# Sequential mutations in a nanobody against a Marinomonas cupin type-2 domain protein

The target was the cupin type-2 domain-containing protein from an unclassified Marinomonas.

Target sequence, numbered sequentially: MTQVLDLLTIARQLEIDTDHLVRQTDKVTQLLLRLGDGEYYPDELHANASETILVLEGDCHLQVNEDVLRLTAGQQITIEANKQHKFLTASECCLFVVFEKNREKQD

Starting nanobody, also numbered sequentially rather than by an antibody scheme: EVQLVESGGGLVQPGGSLRLSCVGSGRTRIARYMGWYRQAPGQEPEFLARISITDSTTYADSVKGRFTISRDLAKSTVYLQMDYLKPEDTAVYYCNARFGPRGEEAWGQGTQVTVSS

Predicted structure:
Amino acid sequence: MTQVLDLLTIARQLEIDTDHLVRQTDKVTQLLLRLGDGEYYPDELHANASETILVLEGDCHLQVNEDVLRLTAGQQITIEANKQHKFLTASECCLFVVFEKNREKQD
Amino acid sequence: EVQLVESGGGLVQPGGSLRLSCVGSGRTRIARYMGWYRQAPGQEPEFLARISITDSTTYADSVKGRFTISRDLAKSTVYLQMDYLKPEDTAVYYCNARFGPRGEEAWGQGTQVTVSS
């Protein structure tokens, strides 16, 4: 059954710092995530997938390796496999996050 | 609060197999990773295996080739297939998971695995 999803409305209703599964295939995982201003987030590194983070609303502060970035609504970044990153404090936002598995780098 | 529930432990002879399951309770919570540890009496907990949200796996050397971790992301369930079991594998087996992008780890209650001739 075909459904139209209002991703921003769903994300706004999530508990802070939880993931909500939108869609999953063999190669792609789509999540919604709501961040609240809080404590430090742990480092992340994904050996076999890229991660695209799209800001739906609010501000996302993100460190990728040594670079500190600020993303706002409508902006996205794709973090390639094996790049260390983490969300930083002062992030209050709704995000759409897509993991895409790297076929040529089979893990 | 999310709770994890292990099952599948029991008594098995050396060389046998067991499959452990661990399911997360909670609506649509998604684990950023899920994994397994074990602890034998009088010993420190030992990491065994972990599977990430992208299905990347990591194994401790002591179990690589004998244990296989897998999971069903939508059901928040992780599995540990244990083959060629040895008496040294006797322990309480715990699953854990981190839900969300923050360090909210949950642990199960443990399930006893006994390998005895």
């Amino acid at each position: 059954m075909t459904q139209v999803l209002d991703l921003l409305t769903i994300a706004r209703q999530l508990e802070i710092d939880t993931d909500h599964l939108v869609r999953q295939t063999d190669k792609v995982t789509q999540l919604l995530l709501r961040l609240g201003d809080g404590e430090y987030y742990p480092d992340e590194l994904h050996a076999n997938a890229s991660e695209t983070i799209l800001v739906l609303e609010g501000d996302c502060h993100l460190q990728v390796n040594e670079d500190v970035l600020r993303l706002t609504a409508g902006q996205q970044i794709t973090i390639e496999a094996n790049k260390q990153h983490k969300f930083l404090t002062a992030s209050e936002c709704c995000l759409f996050v897509v993991f895409e598995k790297n076929r040529e780098k089979q893990d | 609060e999310v709770q994890l529930v292990e099952s599948g432990g029991g008594l098995v002879q050396p060389g046998g197999s067991l499959r452990l399951s661990c399911v997360g309770s909670g609506r649509t919570r998604i684990a950023r990773y899920m994994g397994w540890y074990r602890q034998a009496p009088g010993q420190e907990p030992e990491f065994l295996a972990r599977i990430s949200i992208t299905d990347s796996t990591t194994y401790a050397d002591s179990v690589k080739g004998r244990f296989t971790i897998s999971r069903d992301l939508a059901k928040s369930t992780v599995y540990l297939q244990m083959d060629y079991l040895k008496p040294e594998d006797t322990a309480v087996y715990y699953c854990n998971a981190r839900f969300g992008p923050r360090g909210e780890e949950a642990w199960g209650q443990g399930t006893q695995v006994t390998v005895s001739s």

All structures and all changes in binding described here were computed; none was measured.

## 1. Arg32 to His and Arg102 to Asn

In the starting design, the first lead, Arg32 in CDR1 formed a salt bridge with target Asp19. Arg102 in CDR3 formed another with target Asp17, hydrogen-bonded to target Tyr41 and lay against target Gly38.

The mutant was a poorer predicted binder than the current lead, which was kept. His32 hydrogen-bonded to target Asp19 and Glu44, while Asn102 reached the backbone of target Tyr40. Pro101 lost its packing on target Asp17 and Phe87. Histidine is largely uncharged at neutral pH, so weaker attraction to Asp19 may have contributed.

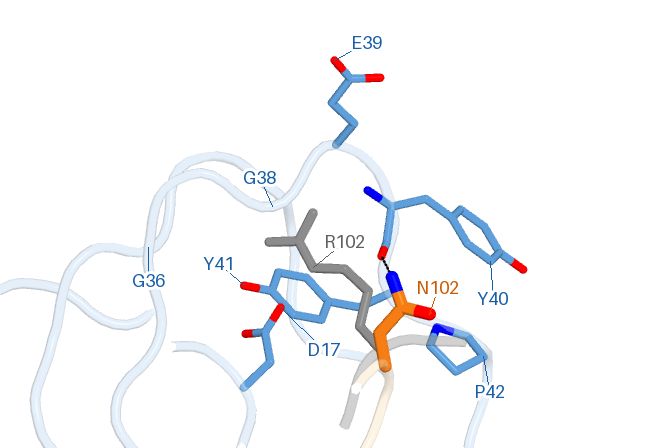
Close-up of Arg102 to Asn, with the old side chain in gray, the new one in orange and target residues, including Asp17, Tyr40 and Tyr41, in blue. These views use one predicted model apiece and draw its polar contacts as dashes; the text counts only contacts that most of the models share.

## 2. Thr28 to Val and Arg102 to Asp

Thr28 in CDR1 had no steady contact with the target. Arg102 again started from its salt bridge with target Asp17 and its contacts with Gly38 and Tyr41.

Predicted binding was reduced, and neither mutation was carried forward. The binder settled differently on the target. Val28 gained a hydrogen bond from its backbone to target Asp19, but Asp102 touched nothing steadily. Repulsion between Asp102 and the like-charged Asp17 is a plausible reason.

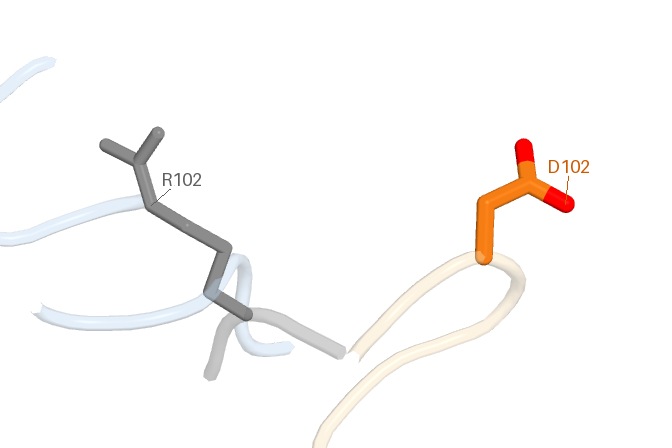
Close-up of Arg102 to Asp, with the old binder laid onto the new pose; no target residue is close enough to be drawn.

## 3. Thr28 to Arg, Gly100 to Ser and Gly103 to Arg

Thr28 lacked a steady target contact. In CDR3, Gly100 made only marginal contact with target Asp17 and Asp19, and Gly103 did little more than graze target Pro42.

The modelled interaction became weaker than the lead's, so the lead stood. Yet all three new residues gained contacts: Arg28 hydrogen-bonded with the backbone of target Leu21, Ser100 rested on Asp17, and Arg103 covered Pro42. Pro101 lost its packing on Asp17, but the contacts as a whole do not explain the decline.

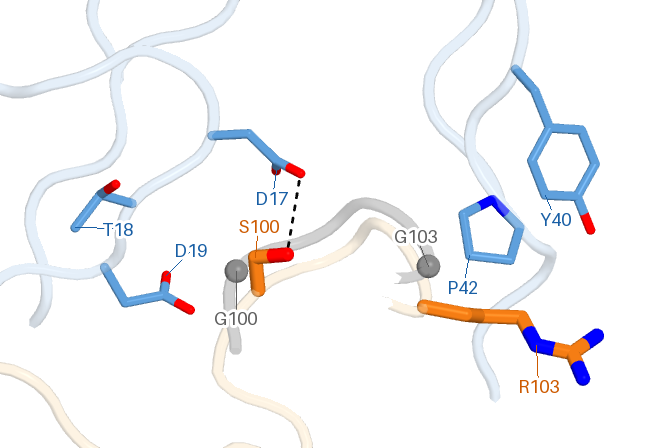
Close-up of Gly100 to Ser and Gly103 to Arg, near target Asp17, Asp19, Tyr40 and Pro42.

## 4. Ile30 to Val and Arg102 to Val

Ile30 in CDR1 packed against target Asp19 and Leu21. Arg102 held its salt bridge with target Asp17 and its hydrogen bond to Tyr41.

This was a poorer predicted binder, and the lead did not change. In a different binding arrangement, Val30 moved to target Leu33 and Phe99, while Val102 had no steady contact. Valine's side chain cannot form a salt bridge or hydrogen bond, which may account for part of the loss at position 102.

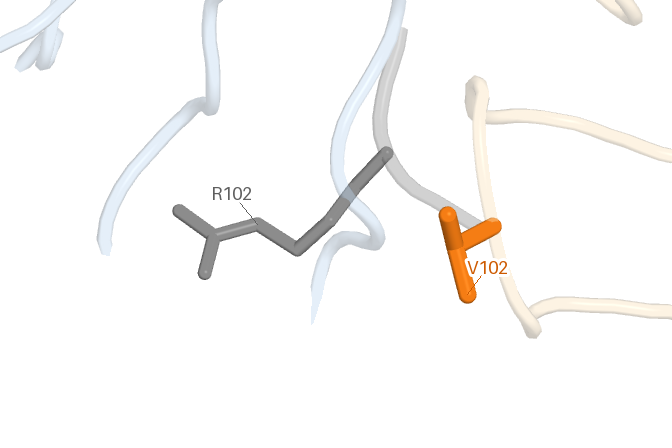
Close-up of Arg102 to Val, with the old binder laid onto the new pose; no target residue is close enough to be drawn.

## 5. Pro101 to Trp and Arg102 to Gln

Pro101 in CDR3 sat among target Asp17, Leu33, Leu35, Tyr41 and Phe87. Its neighbor Arg102 was bound to target Asp17 and Tyr41.

Predicted binding fell relative to the lead, and both mutations were dropped. The binder shifted: Trp101 now lay on target Leu45, Gln102 lost steady contact, and Thr54 in CDR2 lost its hydrogen bonds to target Asn48. Tryptophan may simply be too large for the space proline had occupied.

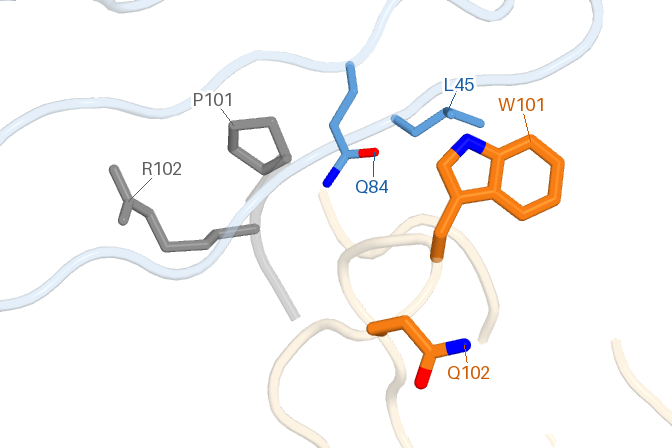
Close-up of Pro101 to Trp and Arg102 to Gln, with the old binder laid onto the new pose, near target Leu45 and Gln84.

## 6. Arg32 to Thr, Arg98 to Lys and Pro101 to Asn

Arg32 formed its salt bridge with target Asp19, and Arg98 in CDR3 formed one with target Glu44. Pro101 packed against the group that includes target Leu33, Leu35 and Phe87.

The modelled interaction weakened, leaving the lead in place. The binder adopted another arrangement, in which Thr32 and Asn101 both met target Leu45 and Lys98 had no steady contact. Loss of the two salt bridges is a likely contributor, though the three mutations cannot be separated.

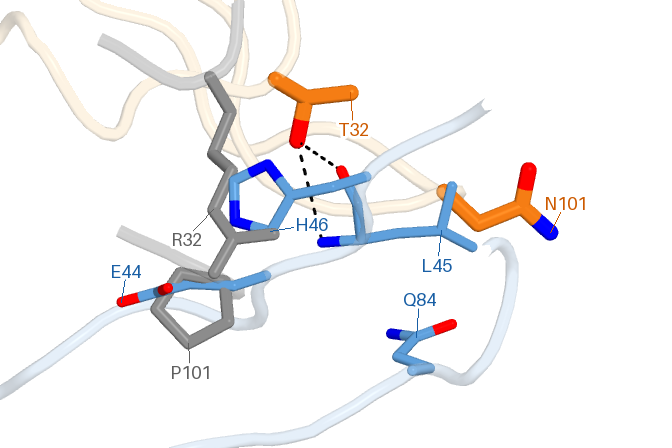
Close-up of Arg32 to Thr and Pro101 to Asn, with the old binder laid onto the new pose, near target Glu44, Leu45, His46 and Gln84.

## 7. Asp55 to Glu and Pro101 to Leu

Asp55 in CDR2 packed on target Lys101 and formed a salt bridge with it. Pro101 still lay against target Asp17, Leu33, Leu35, Tyr41 and Phe87.

This mutant was a better predicted binder and became the current lead, with both mutations carried forward. Glu55 kept the salt bridge. Leu101 packed on target Asp43 and Phe87, and its backbone hydrogen-bonded with Asp17 and Tyr41. Leucine's nonpolar side chain probably suits Phe87, but the gain cannot be assigned to either mutation alone.

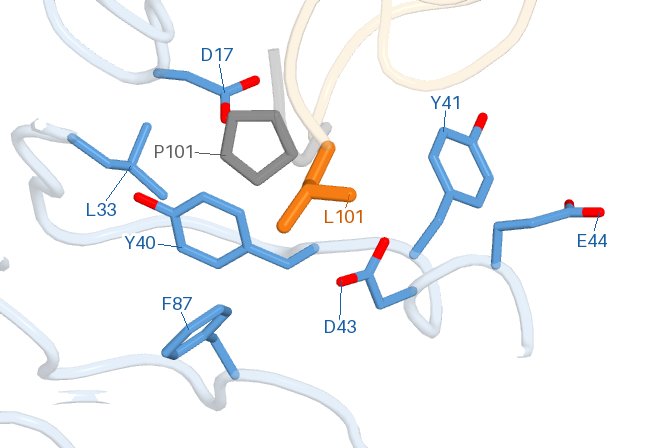
Close-up of Pro101 to Leu, near target Asp17, Leu33, Tyr41, Asp43 and Phe87.

## 8. Arg29 to Leu, Thr54 to Met and Arg102 to Leu

In the new lead, Arg29 in CDR1 packed on target Thr18. Thr54 hydrogen-bonded to target Asn48 through both backbone and side chain, and lay against Ala49 and Phe99. Arg102 contacted target Asp17 and Tyr40 and hydrogen-bonded to the backbone of Asp37.

Predicted binding was greatly reduced, and the lead was retained. Leu29 barely met the target, Met54 kept only the backbone hydrogen bond, and Leu102 packed on Asp17, Gly38 and Tyr41. The loss of polar side-chain bonds at positions 54 and 102 may be responsible.

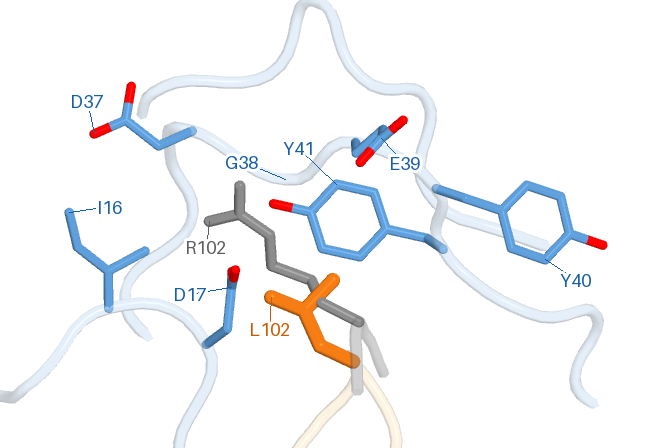
Close-up of Arg102 to Leu, near target Asp17, Asp37, Gly38, Tyr40 and Tyr41.

## 9. Arg32 to Leu, Ser56 to Gly and Leu101 to Ile

Arg32 now formed salt bridges with both target Asp19 and Asp43. Ser56 in CDR2 had slight contact with target Ala47 and Asn48, and Leu101 packed on Asp43 and Phe87.

The result was a far poorer predicted binder; the lead remained as it was. No reliable placement emerged from the modelling, so new contacts cannot be described. Removing the positive charge at position 32 is one plausible cause among three mutations.

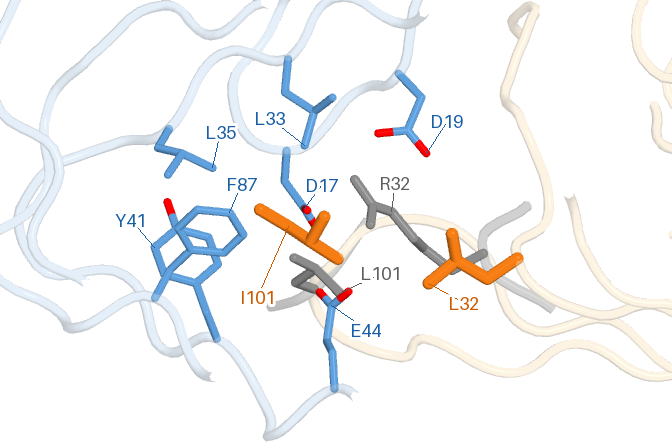
Close-up of Arg32 to Leu and Leu101 to Ile, near target Asp17, Asp19, Leu33, Glu44 and Phe87.

## 10. Glu55 to Tyr and Leu101 to Asp

Glu55 held its salt bridge with target Lys101. Leu101 packed on target Asp43 and Phe87, with backbone hydrogen bonds to Asp17 and Tyr41.

The modelled interaction got weaker, and neither mutation was kept. Tyr55 turned to target Gln24, giving up the salt bridge. Asp101 retained its backbone bonds but placed a negative charge close to target Asp17 and Asp43, where repulsion is expected. Thr54 also lost its hydrogen bonds to Asn48.

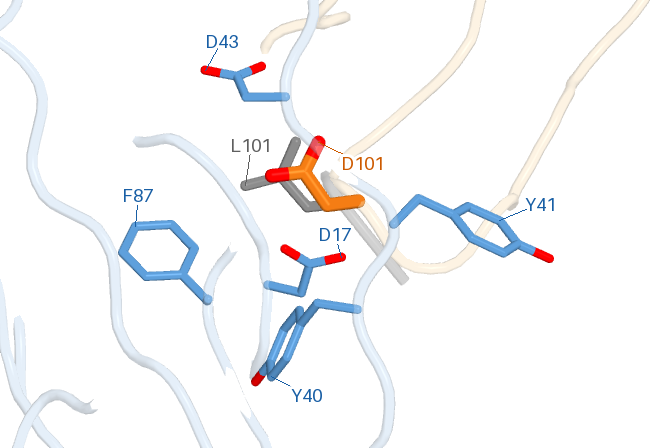
Close-up of Leu101 to Asp, near target Asp17, Tyr40, Tyr41, Asp43 and Phe87.

## 11. Thr28 to Tyr and Arg102 to Ser

Thr28 now packed on target His20. Arg102 lay against target Asp17 and Tyr40, with a backbone hydrogen bond to Asp17 and a side-chain bond to the backbone of Asp37.

Predicted binding improved on the lead, and both mutations were carried forward. Tyr28 packed on target Thr18. Ser102 kept the backbone hydrogen bond to Asp17 and added one from its side chain. A small, polar residue may suit this spot beside Asp17, although the paired mutation leaves its share of the gain uncertain.

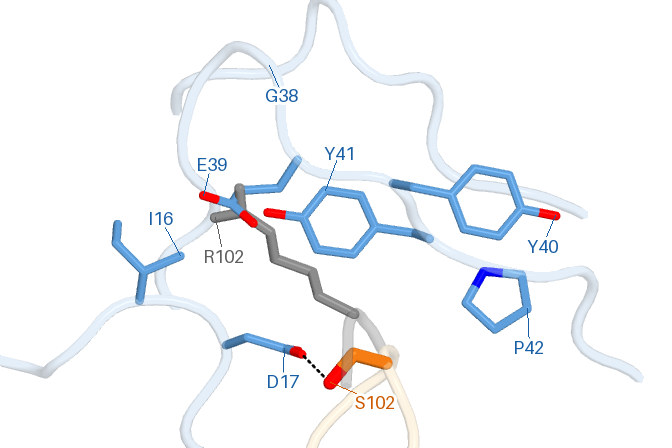
Close-up of Arg102 to Ser, near target Asp17, Gly38, Tyr40, Tyr41 and Pro42.

## 12. Ile30 to Val, Ser56 to Tyr and Phe99 to Tyr

Ile30 packed on target Asp19 and Leu21. Ser56 had only slight contact with target Ala47 and Asn48, and Phe99 in CDR3 had no steady target contact.

The modelled interaction became stronger, making this the current lead with all three mutations. Val30 kept its packing and gained a backbone-to-backbone hydrogen bond with Asp19. Tyr56 now packed firmly on Ala47 and Asn48, while Tyr99 still made no steady contact. Tyrosine's larger aromatic surface at position 56 may have helped, but its effect was not isolated.

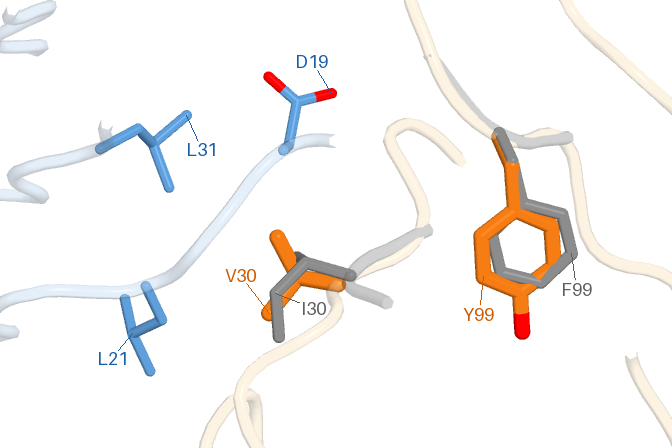
Close-up of Ile30 to Val and Phe99 to Tyr, near target Asp19, Leu21 and Leu31.

## 13. Arg32 to Leu and Tyr33 to Phe

In this lead, Arg32 formed salt bridges with target Asp19 and Glu44. Tyr33, beside it in CDR1, had no steady target contact.

The mutant was a much poorer predicted binder, and the lead held. Leu32 only skimmed Asp19, whereas Phe33 packed on Glu44. Tyr28 lost its backbone hydrogen bond with target Leu21. An uncharged leucine cannot replace arginine's attraction to two acidic residues, a probable source of the loss.

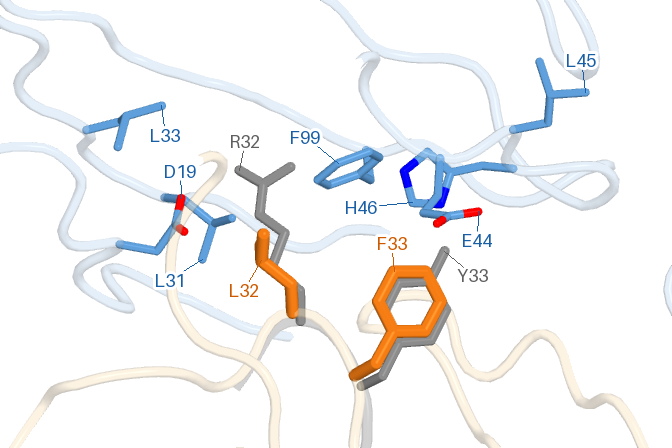
Close-up of Arg32 to Leu and Tyr33 to Phe, near target Asp19, Leu33, Glu44, Leu45 and Phe99.

## 14. Arg32 to Tyr and Tyr56 to Leu

Arg32 bridged target Asp19 and Glu44, and Tyr56 packed on target Ala47 and Asn48.

Predicted binding dropped sharply, so the lead was unchanged. Tyr32 packed on Glu44 without a salt bridge, and Leu56 kept contact with Asn48 but not Ala47. The backbone-to-backbone bonds of Tyr28 with target Leu21 and Val30 with Asp19 also disappeared. Loss of the charge at position 32 again offers a reasonable explanation, alongside the reduced contact at position 56.

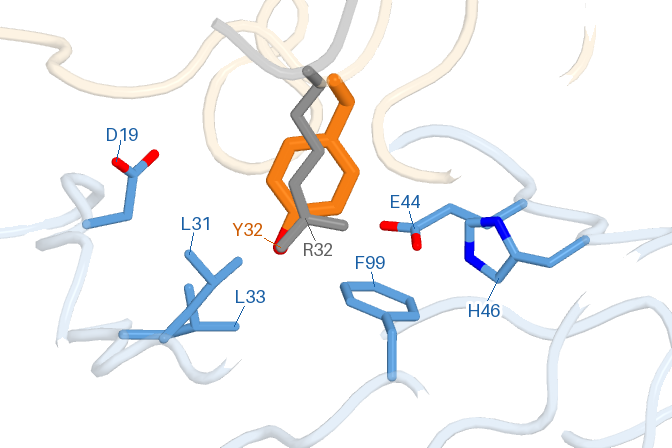
Close-up of Arg32 to Tyr, near target Asp19, Leu31, Leu33, Glu44 and Phe99.

## 15. Arg29 to Lys and Ser102 to Tyr

Arg29 packed on target Thr18. Ser102 hydrogen-bonded to target Asp17 through both its backbone and its side chain.

The modelled interaction was far weaker than the lead's, and both mutations were discarded. The binder shifted, Lys29 lost steady contact, and Tyr102 made only faint contact with target Asp43 and Gln84. Arg32 now paired with Glu51. Tyrosine's bulk may not fit where serine had met Asp17.

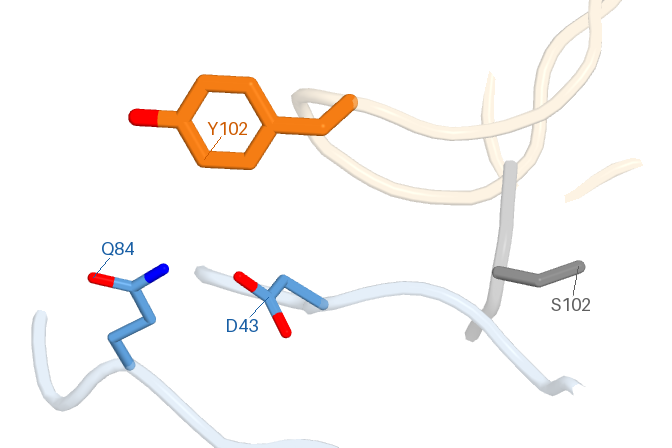
Close-up of Ser102 to Tyr, with the old binder laid onto the new pose, near target Asp43 and Gln84.

## 16. Tyr28 to Ser and Gly100 to Leu

Tyr28 packed on target His20 and shared a backbone-to-backbone hydrogen bond with Leu21. Gly100 had marginal contact with target Asp17 and Asp19.

Predicted binding was much reduced, and the lead stayed in place. Leu100 gained packing on target Leu33 and Tyr40, but Ser28 had little contact left. The binder shifted, and Leu101 no longer packed on Tyr41 or Glu44. Serine's small side chain offers less surface than tyrosine's, which may be part of the cause.

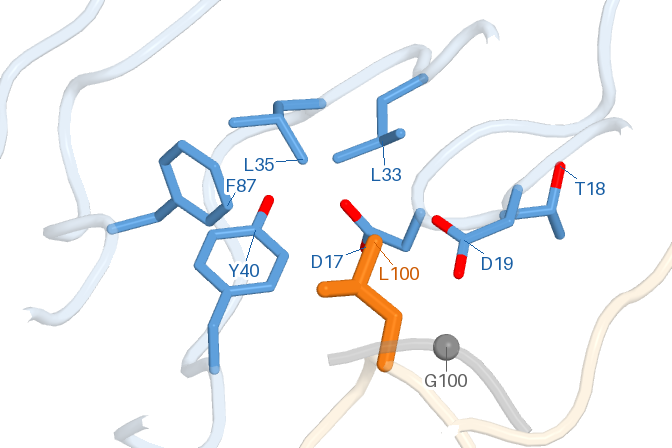
Close-up of Gly100 to Leu, near target Asp17, Asp19, Leu33, Tyr40 and Phe87.

## 17. Arg32 to Tyr, Ile53 to Leu and Glu55 to Ile

Arg32 formed salt bridges with target Asp19 and Glu44. In CDR2, Ile53 packed on target Leu31 and Phe99, and Glu55 paired with Lys101.

This was a far poorer predicted binder, and the lead was again retained. The modelling gave no dependable placement from which to read new contacts. Two charged residues had become uncharged, so lost electrostatic attraction is a plausible factor; the effect of Ile53 to Leu remains unknown.

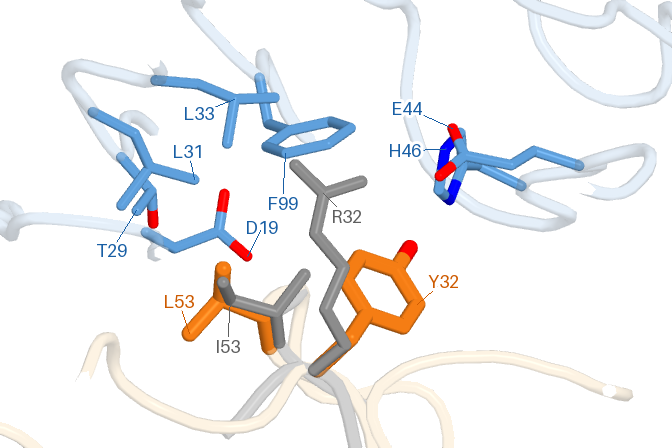
Close-up of Arg32 to Tyr and Ile53 to Leu, with the mutant laid onto the earlier design's pose, near target Asp19, Leu31, Glu44 and Phe99.

## 18. Gly100 to Leu and Ser102 to Asp

Gly100 lay at the edge of contact with target Asp17 and Asp19, while Ser102 hydrogen-bonded to Asp17.

The modelled interaction weakened greatly, and neither mutation entered the lead. Leu100 packed on target Asp17, Leu33, Tyr41 and Phe87, but Leu101 lost its packing on Phe87 and Glu44 and its backbone bond to Asp17. Asp102 moved to Tyr40 and Pro42. A negative charge at position 102 is probably unfavorable near Asp17.

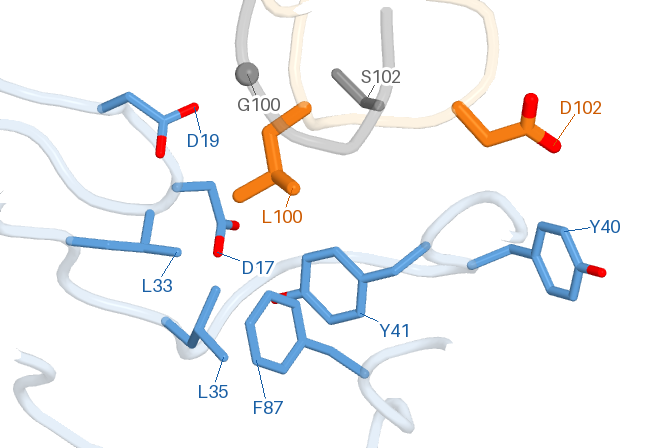
Close-up of Gly100 to Leu and Ser102 to Asp, near target Asp17, Leu33, Tyr40, Tyr41 and Phe87.

## 19. Tyr28 to Phe, Val30 to Leu and Gly100 to Arg

Tyr28 packed on target His20 and bonded with the backbone of Leu21. Val30 packed on target Asp19 and Leu21, with a backbone bond to Asp19. Gly100 had little contact.

Predicted binding was far lower, and the lead was kept. Arg100 formed salt bridges with target Asp17, Asp19 and Asp43, yet the binder shifted. Phe28 lost steady contact, Leu30 lost the backbone bond, and Leu101 lost its packing on Tyr41 and Glu44. Arginine's size in place of glycine may have disturbed the loop, at a cost its new salt bridges did not cover.

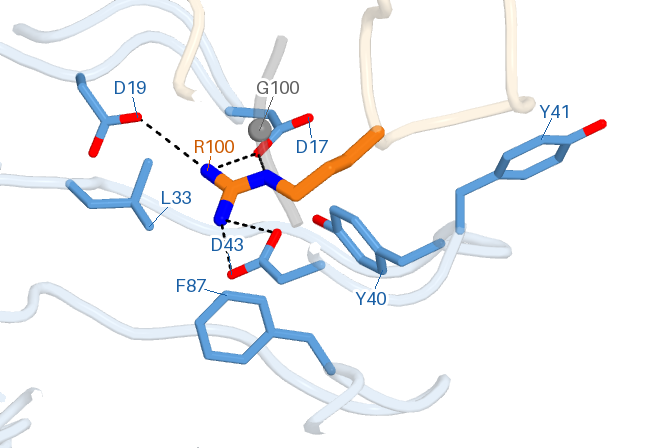
Close-up of Gly100 to Arg, with the old binder laid onto the new pose, near target Asp17, Asp19, Tyr41, Asp43 and Phe87.

## Final design

The best design overall was mutant 12, predicted to bind far better than the starting nanobody. It combined Thr28 to Tyr, Ile30 to Val, Asp55 to Glu, Ser56 to Tyr, Phe99 to Tyr, Pro101 to Leu and Arg102 to Ser.

Final nanobody sequence: EVQLVESGGGLVQPGGSLRLSCVGSGRYRVARYMGWYRQAPGQEPEFLARISITEYTTYADSVKGRFTISRDLAKSTVYLQMDYLKPEDTAVYYCNARYGLSGEEAWGQGTQVTVSS

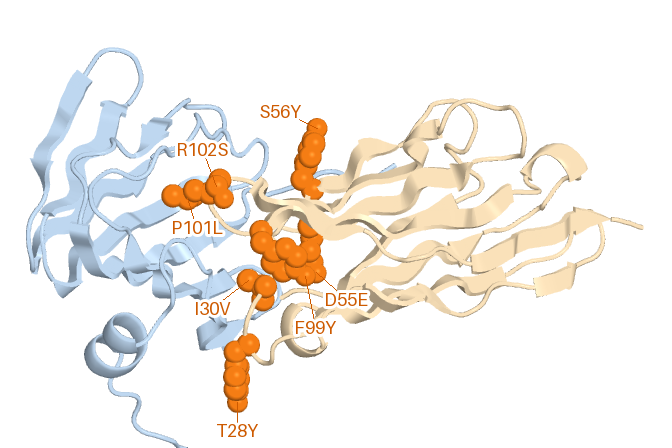
The whole final complex, with the target in pale blue, the binder in pale orange and the side chains that differ from the start as orange spheres.

## What this target wants from a binder

The predictions favored a positive charge in CDR1 facing the target's acidic Asp19 and Glu44. Arg32 filled that role, and every mutant that replaced it, with His, Thr, Leu or Tyr, was predicted to be worse, though always alongside other mutations. Nearby, Tyr28 and Val30 belonged to the best design; Ser or Phe at 28 and Leu at 30 appeared only in poorer mutants.

In CDR2, an acidic residue at position 55 suited target Lys101, and Glu was carried in the best design. Ile53 covered target Leu31 and Phe99, Thr54 hydrogen-bonded to Asn48, and Tyr56 covered Ala47 and Asn48. Replacements for these residues in the lead fared worse, but none was tested alone.

In CDR3, the predictions favored a medium-sized nonpolar residue, Leu101, near target Leu33, Tyr41 and Phe87, and a small polar one, Ser102, beside Asp17. Trp, Asn, Ile and Asp at 101 all occurred in poorer mutants, as did Asp and Tyr at 102. Gly100 seems best left alone: Ser, Leu and Arg there all accompanied losses, even when they added contacts.

The main things to avoid are negative charges near target Asp17 and Asp43, loss of the charge at Arg32, and bulk at positions 100 and 102. More contacts did not reliably mean better predicted binding.